Tuning a minibinder against a Roseibium VOC family protein

The target is a VOC family protein from Roseibium, or possibly one domain of it.

Target sequence: MPIVSLENTITLALSVRDRHASAKWYADNLGFELLYHADEAGWSELQTLTEGVTLGLGEQVEPAPGNMVPVFGIADISSARAALEKAGVKFDGDTETIEGMVSTATFYDPDGNALMLAQDLSK

Starting binder sequence: DEEDEEELLFRLLVALMFGLHEAEKNGGDIEEVVENFAKFFEEEFGDYFDEEKLEKAFKKFLEKKKKQ

The two are predicted to dock like this:
């Protein structure tokens, strides 16, 4: 029995140097389908061939090997964080909240790989 | 379709939060990231959101980050 109940969707978020070139690379080489470019926001997203899994491309920072962060949806981020912390999981700072919109929290596996939870607060 | 717009909005909010996390970790300009997304949200979702409420939420978030 898992101590948290992740939703059945994931965004694989990573930083790239050129979002339009990268989107074409993923489409041409892996068959991903462009969902949208949000150029003013510096974000692009593609549907992978796996249901419920998208690839998000950001340009906010210089890309580096291993910069991909899986982002999991969660219905109640506060309860999930509390349960994970009780189990000894380390988080990166406080849960970040834009009120009425979104909460996120970043945590680490035992090897220091980053993962993120995201809760939709816009409802 | 309202469900498609709500899903797109949530995806872009996740994008914002990932971008903020990356900028904070790597010395980027957090205010610039928020301002770019806020402008984008107002232009693309302005009829969907109460713009005054949106601006207030972003300003409150930035004030909190400056105190950390």
């Amino acid at each position: 029995m898992p101590i948290v109940s992740l939703e059945n969707t994931i965004t694989l978020a990573l930083s790239v140097r050129d979002r339009h070139a990268s989107a074409k690379w993923y489409a041409d080489n892996l068959g991903f389908e462009l969902l949208y470019h949000a150029d003013e926001a510096g974000w692009s997203e593609l549907q992978t061939l796996t249901e419920g899994v998208t690839l998000g491309l950001g340009e906010q920072v210089e890309p580096a090997p291993g910069n991909m962060v899986p982002v999991f949806g969660i219905a109640d981020i506060s309860s999930a964080r509390a349960a994970l912390e009780k189990a000894g999981v380390k988080f990166d700072g406080d849960t970040e909240t834009i009120e009425g919109m979104v909460s996120t929290a970043t945590f680490y596996d035992p090897d220091g790989n980053a993962l993120m939870l995201a809760q939709d607060l816009s409802k | 379709d309202e469900e498609d717009e709500e899903e797109l909005l949530f995806r872009l909010l996740v994008a914002l939060m990932f971008g903020l996390h990356e900028a904070e970790k790597n010395g980027g300009d957090i205010e610039e990231v928020v301002e770019n997304f806020a402008k984008f949200f107002e232009e693309e979702f302005g009829d969907y959101f109460d713009e005054e409420k949106l601006e207030k939420a972003f300003k409150k978030f930035l004030e909190k980050k400056k105190k950390q």

All structures and outcomes here are computed predictions, not experimental measurements.

Q: Could F10W+F18Y boost the binder's predicted affinity for the target?

A: No, predicted binding stays about level. Both changes sit in the binder's first helix. W10 covers target A118, Q119 and D120, as phenylalanine did. Y18 keeps the old ring's place against target A13, L14, W43 and V69, and its hydroxyl adds hydrogen bonds to target S15 and N67. Those bonds may only repay the cost of taking a polar group out of water. The starting design stays.

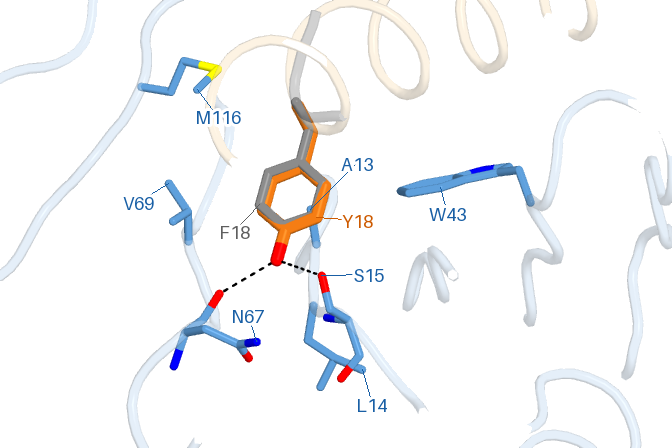
F18Y near target S15, W43 and N67, with the old side chain gray, the new one orange and target residues blue. Each close-up shows one of several predicted models, with close polar atoms joined by dashes; the text counts only contacts that most of the models share.

Q: Predict the consequence of F18Y+F61I+Q68R for target engagement.

A: Probably weaker engagement, so it is dropped. Y18 makes the same hydrogen bonds, and position 68, at the binder's tail, only grazes the target either way. In the third helix, F61 lay against target E96 and I98, while isoleucine reaches only I98. Losing the broad ring is a plausible cause.

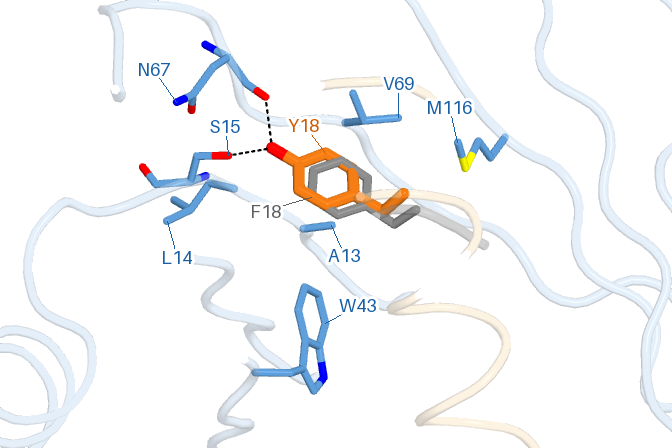
F18Y among target A13, L14, S15 and N67.

Q: Should F10L+L54M be considered a gain-of-binding variant?

A: No, it is predicted to lose binding and is set aside. L10 holds on to target D120 but gives up A118 and Q119. In the third helix, M54 meets target M101 just as leucine did. The contacts suggest that leucine is too small for the patch under position 10.

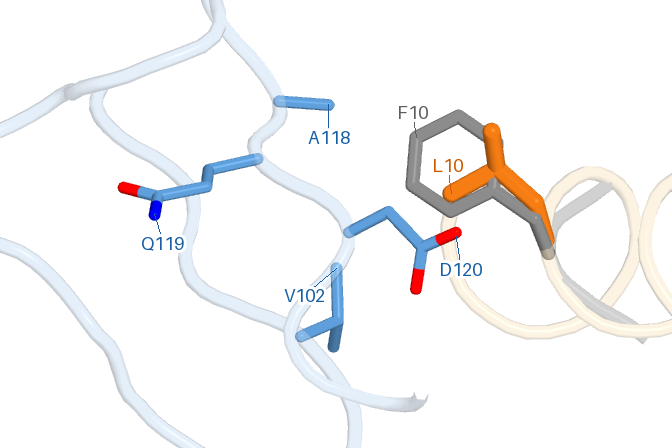
F10L beside target A118, Q119 and D120.

Q: Real talk, is F10W+K53E bad news for binding?

A: No, the prediction is neutral, and the starting design stays. The larger W10 keeps the phenylalanine's contacts and also reaches target V102. Position 53, in the third helix, has no lasting contact with either charge. Tryptophan seems to fit without a clear advantage.

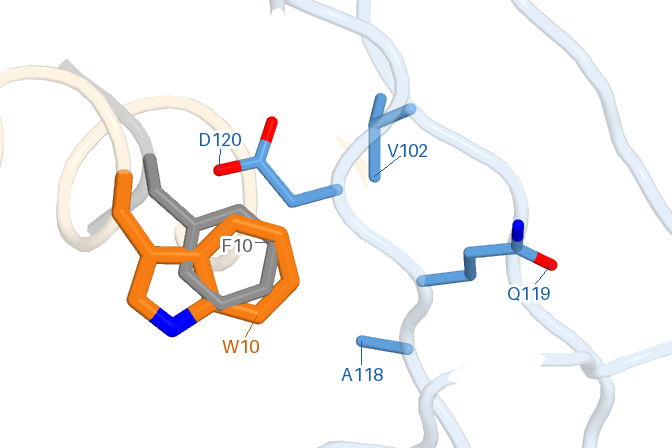
F10W beside target V102, A118, Q119 and D120.

Q: Would the binder bind better or worse after L8K+F18Y+Q68R?

A: Worse, by the prediction, so nothing is kept. In the first helix, K8 still rests on target Y36, but a charged side chain may suit that ring less than leucine does. Y18 forms its usual hydrogen bonds, and R68 loses the glutamine's faint touch on target D94 and E96. No single change can be blamed.

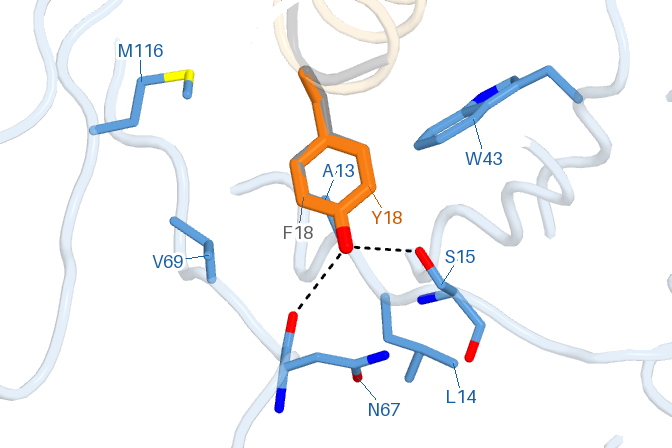
F18Y with target S15, W43, N67 and V69.

Q: Describe the predicted binding consequence of F10P+F58W+F61H.

A: Decline. It is a large one, and the variant is discarded. It cannot be placed reliably on the target, so its contacts are unknown. F10 covered target A118 to D120, while F58 and F61 both leaned on target I98 from the third helix. Proline removes a ring and a backbone hydrogen bond donor, and may distort the first helix.

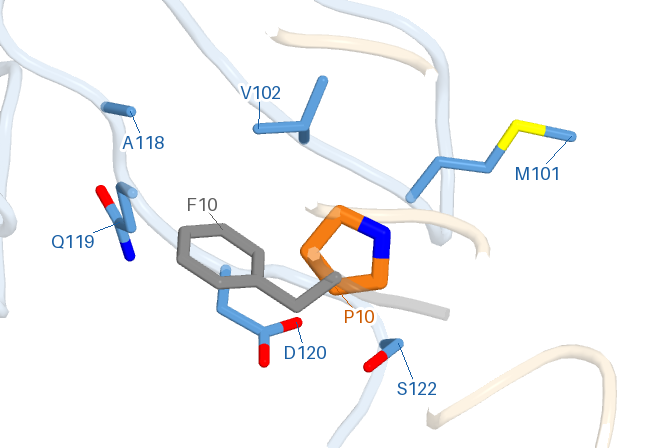
F10P near target V102, A118, Q119 and D120.

Q: Could L9Q+L12V+F41W boost the binder's predicted grip on the target?

A: No, it is predicted to weaken binding and is not kept. In the first helix, Q9 loses a glancing contact with target S122, and V12 still meets target Y36. In the second, W41 settles against target M101, which phenylalanine only brushed. The contacts explain little, though valine is smaller than leucine and less comfortable in a helix.

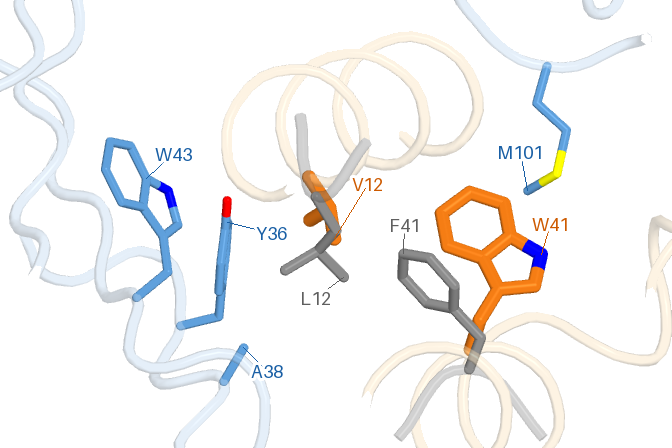
L12V and F41W with target Y36, W43 and M101.

Q: Predict the consequence of L13Q+E22D+F40Y for target engagement.

A: Probably much weaker engagement, and the variant is dropped. In the first helix, Q13 gains a hydrogen bond to target S122 but puts a polar amide against the greasy target M101 and V102. D22 trades contact with target V61 for a hydrogen bond to S15. Y40, in the second helix, keeps target A38, E40 and A41. Replacing the nonpolar L13 may be the main cost.

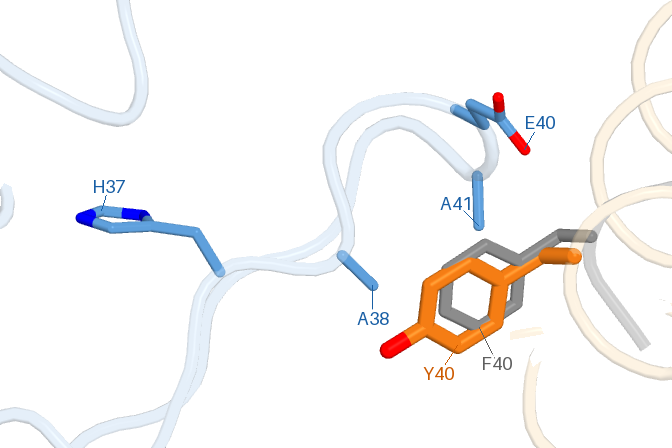
F40Y beside target A38, E40 and A41.

Q: Should L8V+E22N+F49V be considered a gain-of-binding variant?

A: No, it is predicted to lose a great deal, so the starting design remains. V8 still touches target Y36, and N22 keeps target V61 while bonding to S15. V49, in the loop before the third helix, loses target M101. Valine and asparagine both form helices less readily than the residues they replace, which might matter more than these contacts.

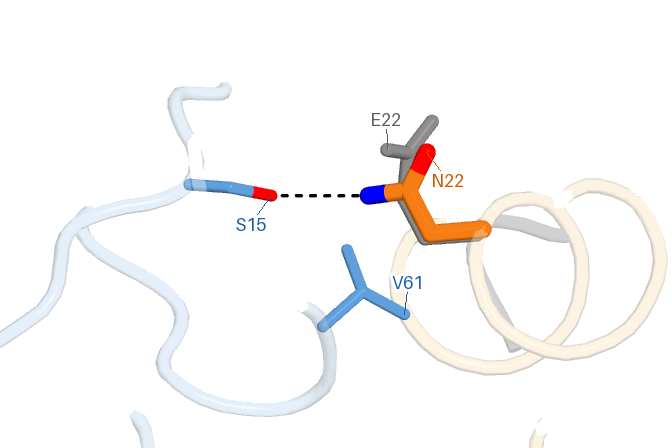
E22N near target S15 and V61.

Q: Real talk, is A57L+K65A bad news for binding?

A: Yes, predicted binding suffers, and neither third-helix change is kept. L57 presses on target E96 and I98, where alanine only skimmed I98 and E99. However, binder L54 loses target M101 and binder F58 loses I98, as if the bulk shifts the helix. A65 also gives up the lysine's salt bridge to target E96. Either effect could be responsible.

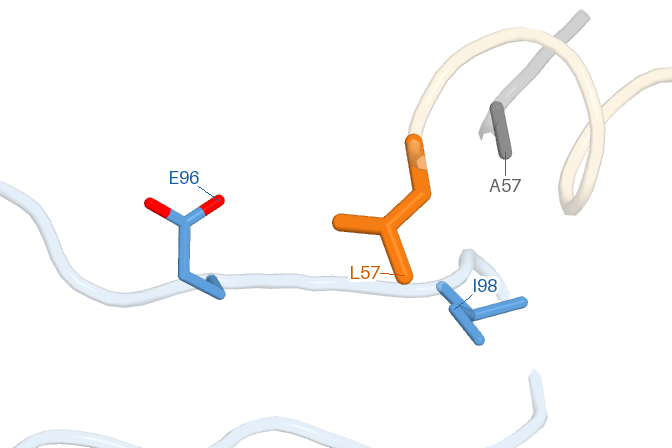
A57L near target E96 and I98, with the old binder laid onto the new pose.

Q: Would the binder bind better or worse after F10W+F18Y+F49I?

A: Better, by the prediction, and this becomes the best design so far. W10 reaches target V102 on top of its old patch, and Y18 bonds to target S15 and N67. That pair was neutral in the first trial, so F49I appears to tip the balance. The contacts do not show why, since isoleucine touches target M101 less than phenylalanine did.

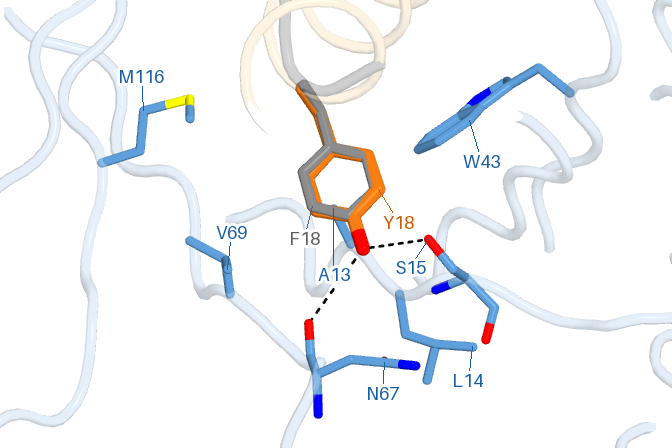
F18Y surrounded by target A13, S15, W43 and N67.

Q: Describe the predicted binding consequence of M17I+H21K+F37E.

A: Decline. The drop is steep, no dependable bound arrangement emerges, and the changes are discarded. In the first helix, M17 spanned target E96, I98, V102 and T104, while H21 bonded to target D92 and lay against T106 and M116. F37, in the second helix, covered target A41. Branched isoleucine may lack methionine's reach, and glutamate puts a charge at a nonpolar contact.

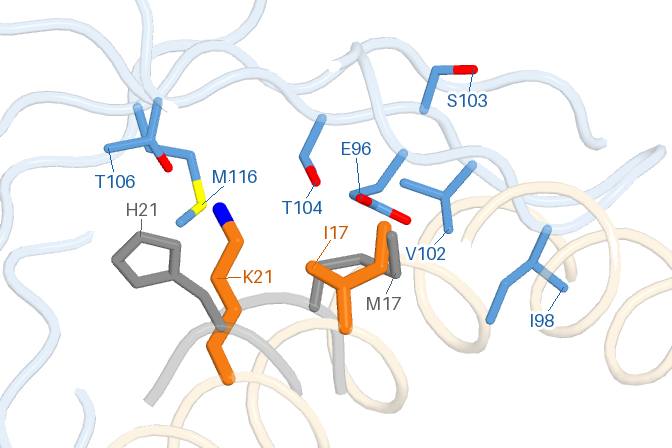
M17I and H21K near target I98, V102, T106 and M116, with the variant laid onto the earlier design's pose.

Q: Could L8F+F37D boost the binder's predicted affinity for the target?

A: No, predicted binding falls sharply, and the variant is dropped. F8 meets target Y36 as leucine did, but D37 almost lets go of target A41. Nearby, binder V33 loses target Q60 and binder F40 loses target A38. As in the previous trial, an acid at position 37 may be unwelcome so close to target E40.

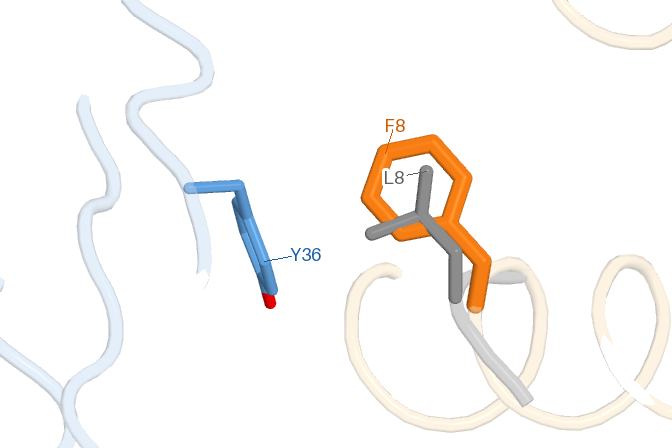
L8F beside target Y36.

Q: Predict the consequence of H21R+F61Y for target engagement.

A: Probably stronger engagement, and both changes join the best design so far. R21 keeps the histidine's contacts with target T106 and M116, and its hydrogen bond moves from target D92 to T106. A positive charge should suit the neighborhood of that aspartate. Y61 keeps a large ring on target I98 but loses E96. Which change helps is unresolved.

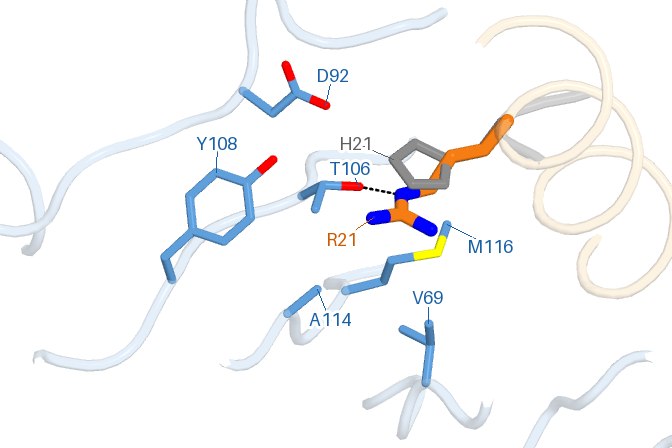
H21R near target D92, T106 and M116.

Q: Should N36R+Y61I be considered a gain-of-binding variant?

A: No, it is predicted to lose binding badly and is left behind. In the second helix, R36 bonds to the backbone of target D39 and E40, an area asparagine hardly reached. I61 still touches target I98, and binder K64 gains salt bridges to target D94 and E96, although binder A57 loses target E99. The added polar contacts may not make up for the missing ring.

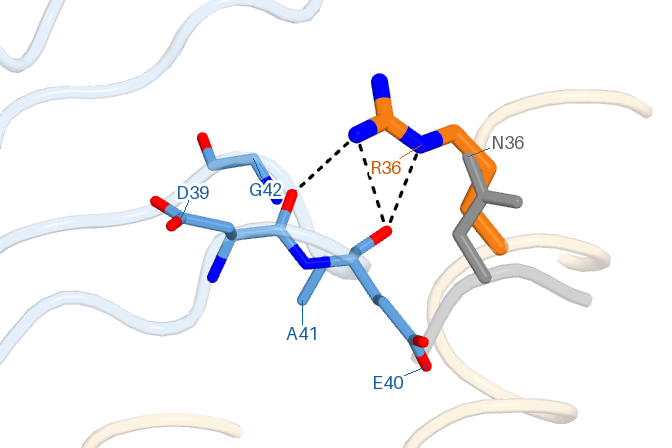
N36R beside target D39, E40 and A41.

Q: Real talk, is A15P+A23K+I49L bad news for binding?

A: Yes, predicted binding suffers heavily, and the variant is rejected. Its position on the target is too uncertain to read contacts from. A15 sat against target W43, whereas A23 and I49 only brushed target V61 and M101, respectively. Proline in the middle of the main binding helix is the likeliest culprit.

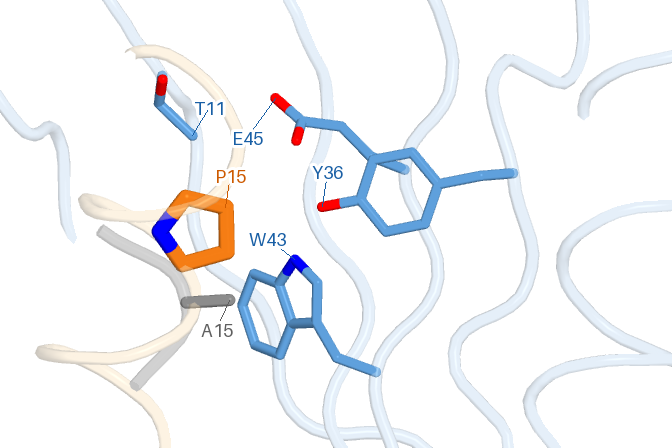
A15P near target T11, Y36, W43 and E45.

Q: Would the binder bind better or worse after Y18F+G19M+E51V?

A: Better, by the prediction, and all three changes carry forward. G19 only grazed target Q60, but methionine extends to target G42, W43 and G58. F18 gives up the tyrosine's hydrogen bonds and keeps its nonpolar contacts, while position 51 stays clear of the target. Binder R21 gains a salt bridge to target D92, and binder E22 bonds to target S15. Filling space and steadying the helix make G19M a plausible driver, though it is not tested alone.

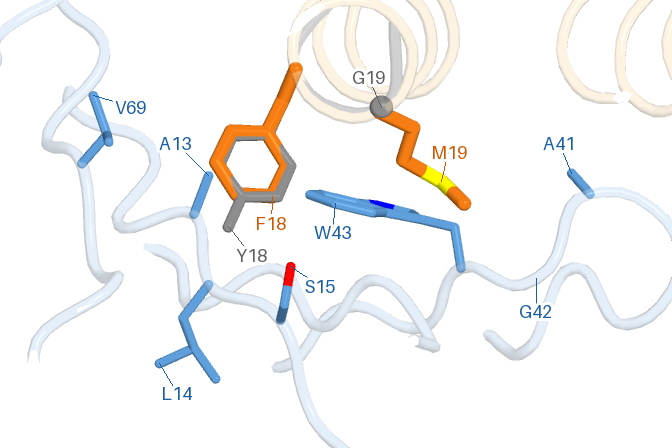
Y18F and G19M with target S15, G42, W43 and V69.

Q: Describe the predicted binding consequence of L8K+Y61I.

A: Decline. The loss is large, and neither change is kept. K8 stays on target Y36, but I61 no longer holds target I98. Binder A57 and K60 both lose target E99, including a salt bridge, while binder K64 gains one to target E96. The third helix seems to sit differently without its ring, though K8 may contribute.

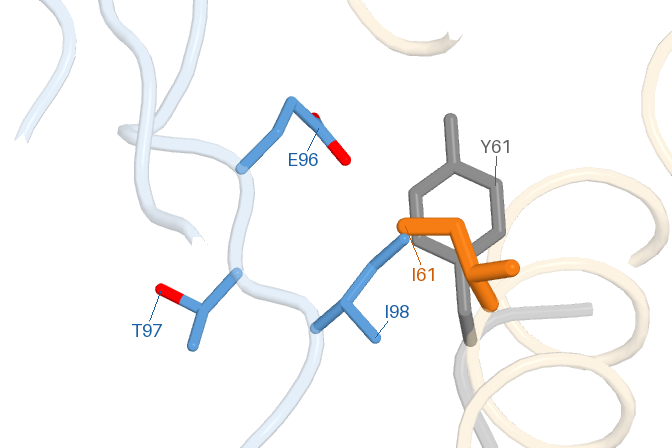
Y61I near target E96, T97 and I98.

The best design overall carries F10W+G19M+H21R+F49I+E51V+F61Y. It is predicted to bind far better than the start, with a confidently modelled interface.

Final binder sequence: DEEDEEELLWRLLVALMFMLREAEKNGGDIEEVVENFAKFFEEEFGDYIDVEKLEKAFKKYLEKKKKQ

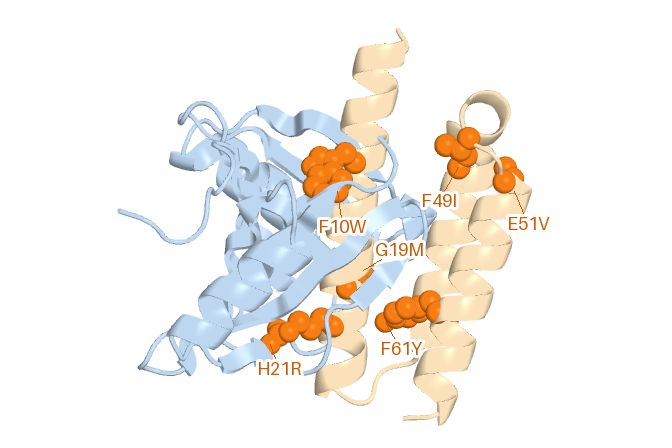
The final complex, with the target pale blue, the binder pale orange and the side chains that differ from the start as orange spheres.

The predictions favor an unbroken, largely nonpolar first helix laid across the target's strands. That means a large aromatic at binder position 10 over target A118 to D120, leucines at 8 and 12 on target Y36, and L13 and M17 near target V102. Binder A15, F18 and M19 gather around target W43, with no evident need for a hydroxyl at 18. Binder R11 and R21 pair with target E45 and D92.

In the other helices, the favored design keeps F37 and F40 on target A41, F58 and Y61 on target I98, and K60 and K65 paired with target E99 and E96. Isoleucine is favored at loop position 49, for unclear reasons.

The predictions disfavor variants with proline in the first helix, an acid at 37, isoleucine at 61, or polar residues at 8 and 13, though each came alongside other changes. Extra hydrogen bonds and salt bridges do not reliably improve predicted binding, so the safer course is to preserve the nonpolar fit first.